# Reading the interface between a minibinder and a DUF1292 protein

The starting design is a helical minibinder of 93 residues, set against a largely acidic surface of its target, a DUF1292 domain-containing protein from Halobacteria.

Target sequence: MATDDPTIGDVTFDELESVDQYEATFTGALDGDEVTLTYTLESAVAPEEDEAVYVPGDAELDQVLIQADSYEFETDDRETVRFSGTDDDGDDLFLTYVFAEAEDADENQVGLDVDA

Starting design: MSEKRKARRLYVMMRIIARMAKGASPELYERMKRSFLKMYEENREDVLRVLRERPELVKYNASREGYEAIMEHYGNLDEAFEAFFEKIEELRR

The binder's first helix lies across the target's strands, pairing lysine and arginine side chains with glutamates and resting Val12 and Ile16 on the sheet. Its second helix meets the target from Val53 to Asp58, and its third reaches the loop around target Gln109. All structures and binding effects here are model predictions, so experiments could tell a different story.

Each candidate makes one or more swaps in the binder and is compared with the baseline, the best design up to that point.

## 1. R54G

What happens when binder Arg54, a loop residue with no lasting target contact, becomes glycine? The swap is predicted to be neutral, and the baseline stays. Glycine makes no stable contact either, so the interface seems indifferent to the lost charge and added flexibility.

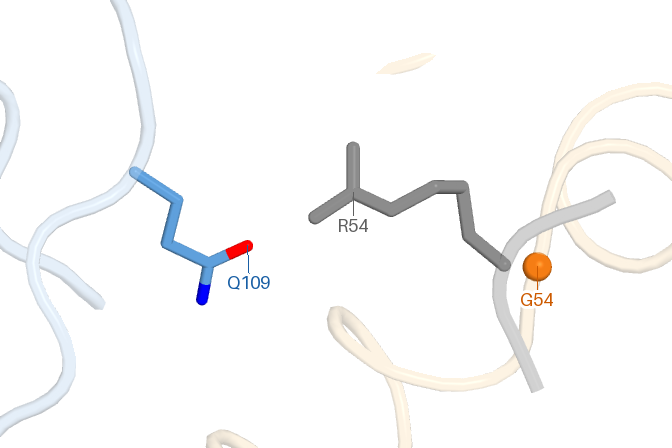
R54G near target Gln109, with the old side chain in gray, the new residue in orange and the target in blue. Each close-up shows one of several predicted models, with close polar atoms joined by dashes; the description keeps to bonds found in a majority of the models.

## 2. I16V+R54N

Binder Ile16, in the first helix, rests on target Glu42 and Val98. What if it shortens to valine while the uninvolved Arg54 becomes asparagine? Predicted binding is essentially unchanged, and neither swap is kept. Val16 still meets Glu42 but loses Val98, and Asn54 stays free. A smaller branched hydrocarbon appears adequate here.

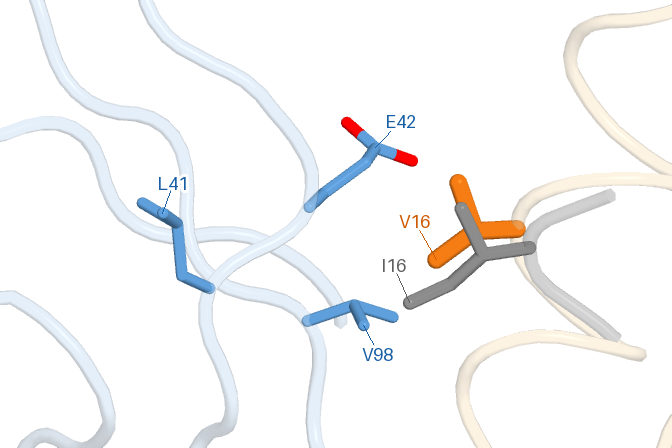
I16V beside target Leu41, Glu42 and Val98.

## 3. R31K

In the second helix, binder Arg31 hydrogen-bonds to the backbone of target Val53 and forms a salt bridge with Asp58. How does lysine compare? It scores level with the baseline, so arginine stays. Lys31 reproduces these interactions and also touches target Val55, suggesting that either long, positive side chain can serve.

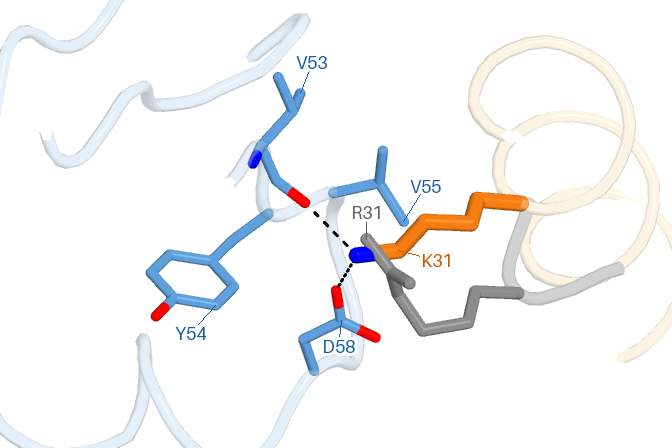
R31K with target Val53, Tyr54, Val55 and Asp58.

## 4. E90K

What does a charge reversal do at binder Glu90, which sits in the fifth helix, away from the target? The calculation shows no real preference, and the swap is dropped. Lys90 is also out of reach, and extra positive charge seems to offer little without a partner.

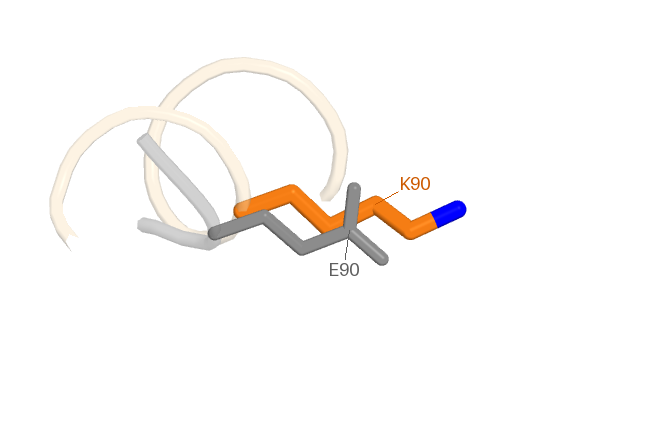
E90K, with no target residue near enough to be shown.

## 5. Y60G

Binder Tyr60, in the third helix, leans against target Gln109 and Gly111. What follows when its side chain is removed? Predicted binding is reduced, so tyrosine stays. The candidate cannot be placed reliably on the target. Glycine takes away a broad aromatic surface and tends to loosen helices, and either effect could be responsible.

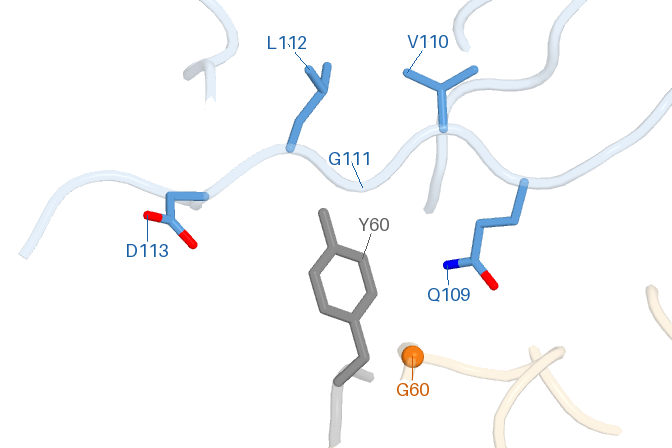
Y60G, overlaid on the baseline pose, beside target residues Gln109 through Asp113.

## 6. R19I

How does isoleucine fare in place of binder Arg19, which forms salt bridges from the first helix to target Glu42 and Glu79? The predicted effect is negligible, and the baseline is retained. Ile19 has no persistent partner, so those bridges may contribute little overall. Exposed ion pairs often gain little more than they cost in lost hydration.

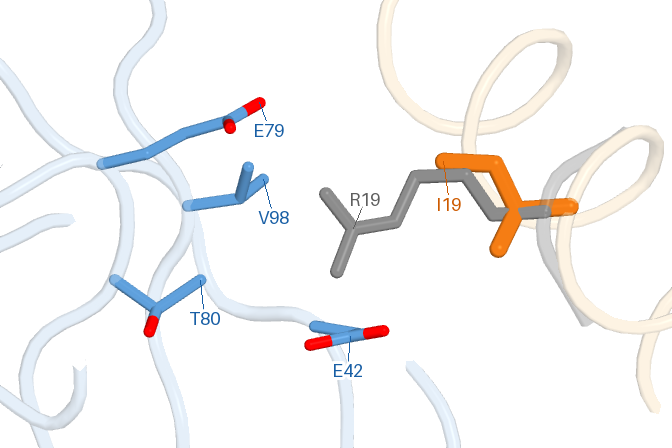
R19I facing target Glu42, Glu79, Thr80 and Val98.

## 7. R5E+M20R

In the binder's first helix, Arg5 has no regular partner and Met20 lies against target Glu42. What comes of making them glutamate and arginine, respectively? Together they are predicted to be neutral and are not carried forward. Glu5 remains unengaged, while Arg20 forms a salt bridge with Glu42 and a hydrogen bond to target Ser43. These contacts may be worth little, or the swaps may offset each other.

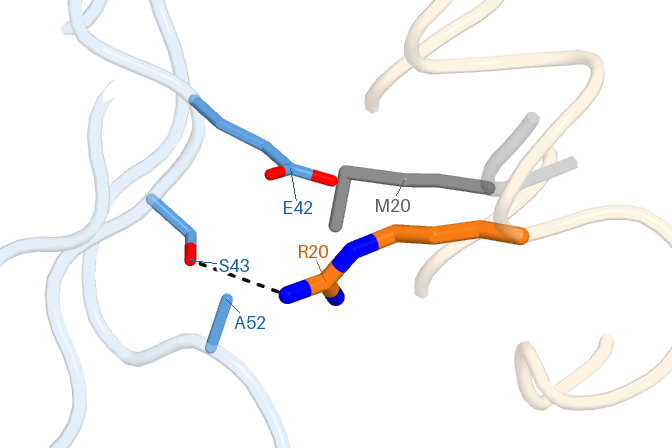
M20R near target Glu42, Ser43 and Ala52.

## 8. R8Y+V12K

Binder Arg8 pairs with target Glu23 and Glu101 and lies along Ala100 and Glu101. One turn on, binder Val12 covers target Thr40 and Ala100. What if they become tyrosine and lysine? The pair is disfavored by the calculation and discarded, with no dependable binding geometry. Lost salt bridges or a charge forced into a snug site could explain this, but the effects cannot be separated.

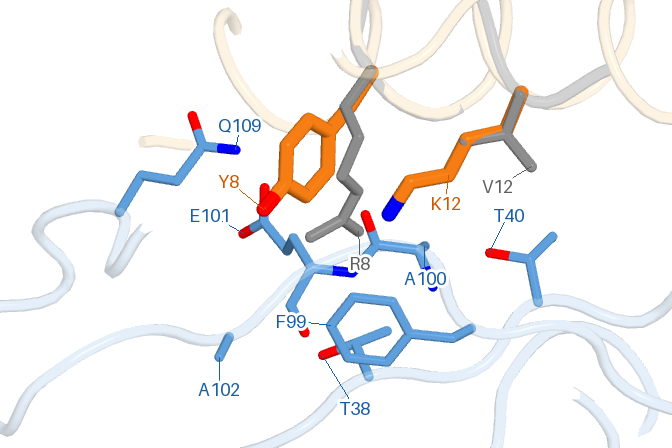
R8Y+V12K, overlaid on the baseline pose, with target residues including Thr38, Thr40, Ala100 and Glu101.

## 9. L28I

Binder Leu28, in the second helix, only grazes target Val55. Does its isomer isoleucine behave differently? Predicted binding is about the same, and leucine remains. Ile28 settles against target Glu51 instead, apparently exchanging one peripheral contact for another.

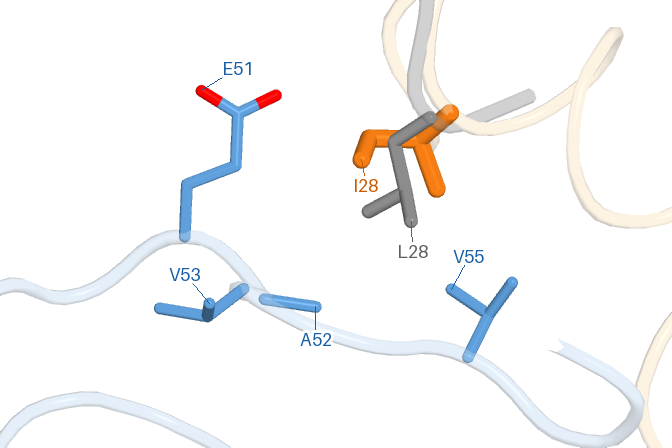
L28I alongside target Glu51, Ala52, Val53 and Val55.

## 10. I16R+R34N

What if arginine replaces binder Ile16, over target Glu42 and Val98, while asparagine replaces Arg34, a second-helix residue with no sustained contact? The combination is predicted to be deleterious and is set aside. Its placement on the target is uncertain. Position 16 is the likelier cause because it lies in the interface, though R34N may contribute.

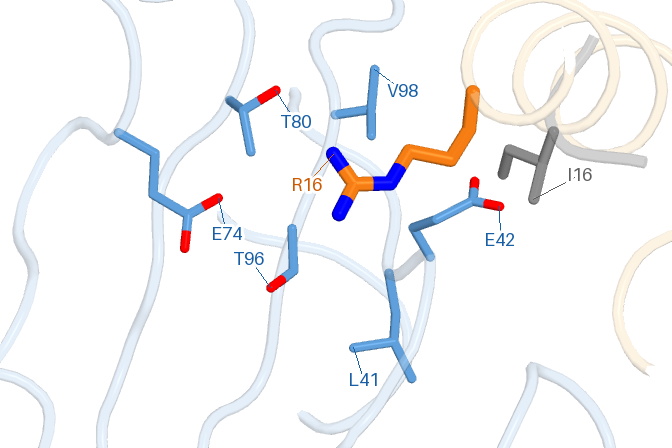
I16R among target residues including Leu41, Glu42, Thr80 and Val98.

## 11. R15F+R19F

Binder Arg15 hydrogen-bonds to the backbone of target Phe99, and binder Arg19 pairs with target Glu42 and Glu79. How does the first helix fare with phenylalanine at both sites? It scores below the baseline, so the arginines stay. No trustworthy pose emerges. Since isoleucine is tolerated at position 19, the lost backbone bond or the bulk of the rings is a likelier cause than the lost salt bridges.

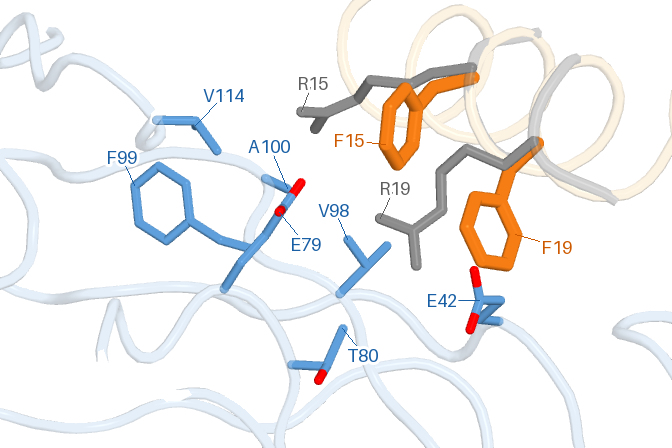
R15F+R19F, overlaid on the baseline pose, with target residues including Glu42, Glu79, Val98 and Phe99.

## 12. I16K

What does lysine alone do in place of binder Ile16, next to target Glu42 and Val98? The predicted effect is negative, and isoleucine is retained. Again the complex has no reliable arrangement. With valine tolerated and both candidates bearing a positive residue here disfavored, the site seems to call for compact nonpolar packing despite the neighboring glutamate.

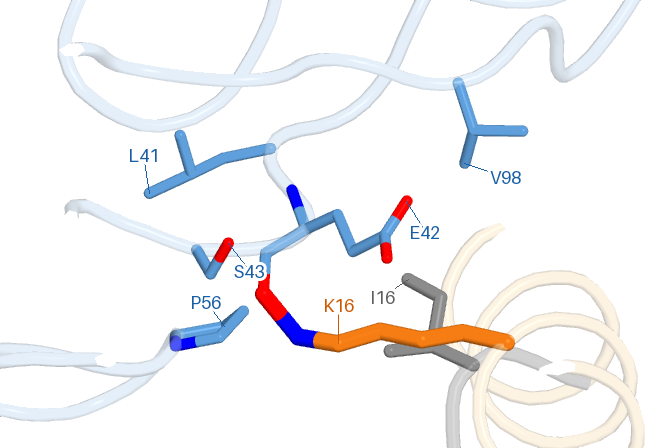
I16K with target Leu41, Glu42, Ser43, Pro56 and Val98.

## 13. M20N+L57H

Binder Met20 rests on target Glu42, while binder Leu57, in the third helix, just brushes target Gln109. What do asparagine and histidine do in their places? Predicted binding is improved, and this candidate becomes the baseline. Asn20 hardly reaches Glu42, but His57 hydrogen-bonds to Gln109. A polar ring plausibly suits that amide better than leucine does, although neither swap is tested alone.

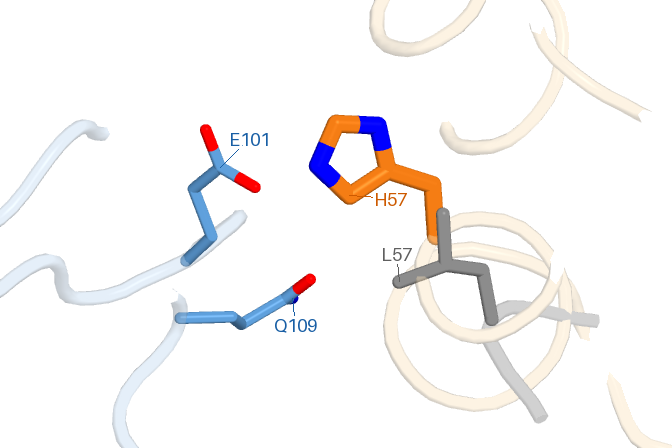
L57H near target Glu101 and Gln109.

## 14. M13F

Binder Met13 sits in the first helix without consistently touching the target. What changes with phenylalanine? The swap is favored by the calculation and joins the baseline. Phe13 lies against target Pro56. Aromatic faces often pair well with proline rings, and the stiffer side chain may hold a contact that flexible methionine does not.

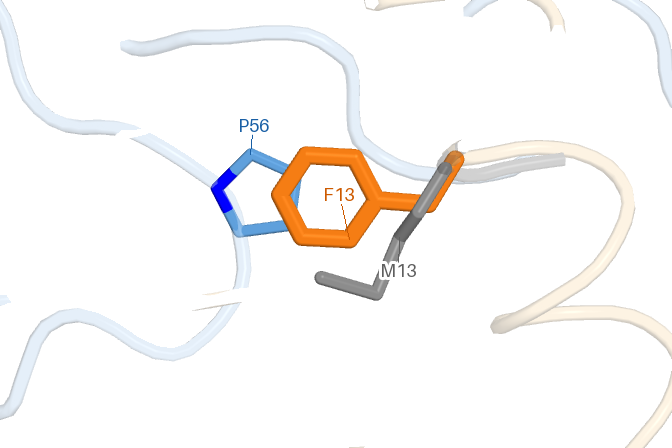
M13F beside target Pro56.

## 15. R31E

What is the effect of glutamate at binder Arg31, the partner of target Asp58 and the Val53 backbone? The swap is predicted to be deleterious and is left behind. Glu31 touches target Val55, but loses the polar bonds and puts a negative charge near Asp58. Elsewhere, binder Met1 loses contact with target Tyr22. Given that lysine is tolerated, charge is probably what matters most here.

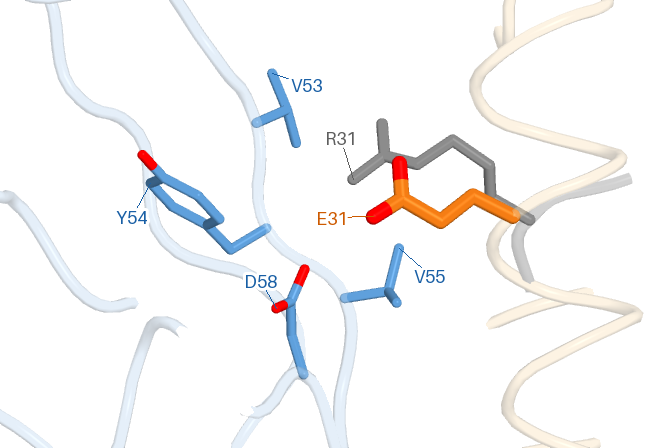
R31E with target Val53, Tyr54, Val55 and Asp58.

## 16. N61L

Binder Asn61, in the third helix, hydrogen-bonds to target Glu101. How does nonpolar leucine compare? It scores above the baseline and is carried forward. Leu61 nestles against target Ala100 and Glu101. Covering the alanine methyl group and the glutamate's carbon stem may be worth more than a hydrogen bond for which water competes.

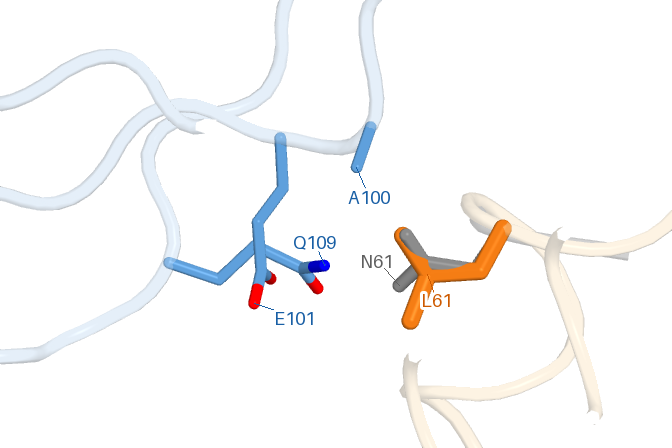
N61L next to target Ala100, Glu101 and Gln109.

## 17. N20F

Binder Asn20 makes only glancing contact with target Glu42. What does a phenylalanine ring do there? Predicted binding is effectively unchanged, so asparagine stays. Phe20 sits more fully on Glu42, but this position appears to accept quite varied chemistry with little consequence.

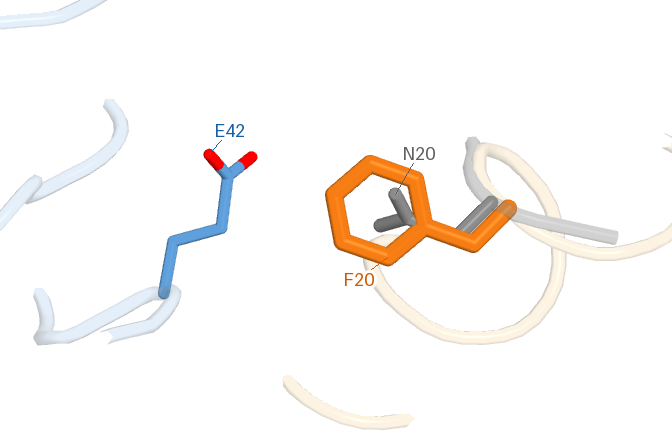
N20F beside target Glu42.

## 18. R8L+L61V

Binder Arg8 bridges to target Glu23 and Glu101 and lies over Thr38, Ala100 and Glu101, sharing the last two with binder Leu61. What if Arg8 becomes leucine and Leu61 becomes valine? The predicted effect is negative, and neither swap is kept.

Leu8 still touches Ala100 and Glu101 but loses the salt bridges and Thr38, while Val61 merely skims target Ala100, Glu101 and Gln109. Elsewhere, binder Lys4, Arg19 and Tyr60 gain contacts with the target's Glu107 backbone, Val98 and Asp5, respectively, as binder Met1 and Met39 let go of target Tyr22 and Pro56. Lost charge pairing and looser packing probably outweigh the gains, though neither swap can be singled out.

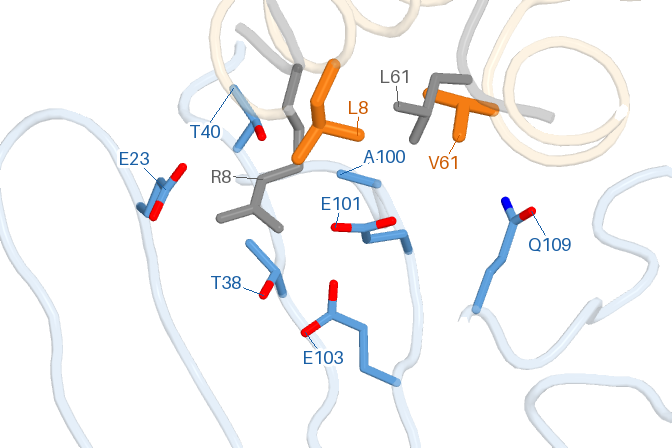
R8L+L61V with target residues including Glu23, Thr38, Ala100, Glu101 and Gln109.

## The resulting design

The best design overall is candidate 16, which carries M13F+M20N+L57H+N61L and scores far above the start in the calculation.

Final sequence: MSEKRKARRLYVFMRIIARNAKGASPELYERMKRSFLKMYEENREDVLRVLRERPEHVKYLASREGYEAIMEHYGNLDEAFEAFFEKIEELRR

Its interface is modelled with confidence. In this structure, binder His57 rests against target Gln109 without the hydrogen bond seen earlier, so that bond is best treated as tentative.

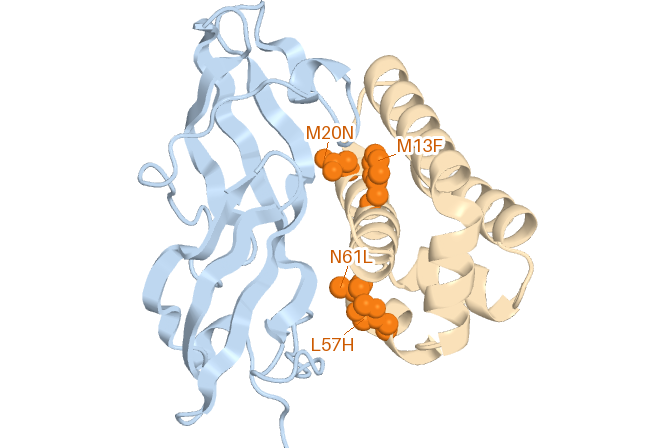
The whole final complex, with the target in pale blue, the binder in pale orange and the side chains that differ from the start as orange spheres.

## What this target wants from a binder

The predictions favor well-placed positive charges around close nonpolar packing. On the binder's first helix, that means arginine at 8 for target Glu23 and Glu101, valine at 12 over Thr40 and Ala100, and arginine at 15 for the Phe99 backbone, although these positions are only changed in paired swaps. The evidence is more direct for isoleucine or valine at 16, and for arginine or lysine at 31 opposite target Asp58.

The clearest predicted gains come from covering small nonpolar patches, with an aromatic ring at binder position 13 on target Pro56 and leucine at 61 on target Ala100 and Glu101. Near target Gln109, the calculation favors keeping binder Tyr60, and it favors His57 when introduced with Asn20.

The predictions argue against positive charge at binder position 16, negative charge at 31 and glycine at 60, and advise caution in replacing the arginines at 8 and 15 or putting a charge at 12. Positions 20, 28, 54 and 90 appear permissive, as does 19 toward isoleucine. Even on this acidic target, the model favors a positive side chain only where the local site suits it.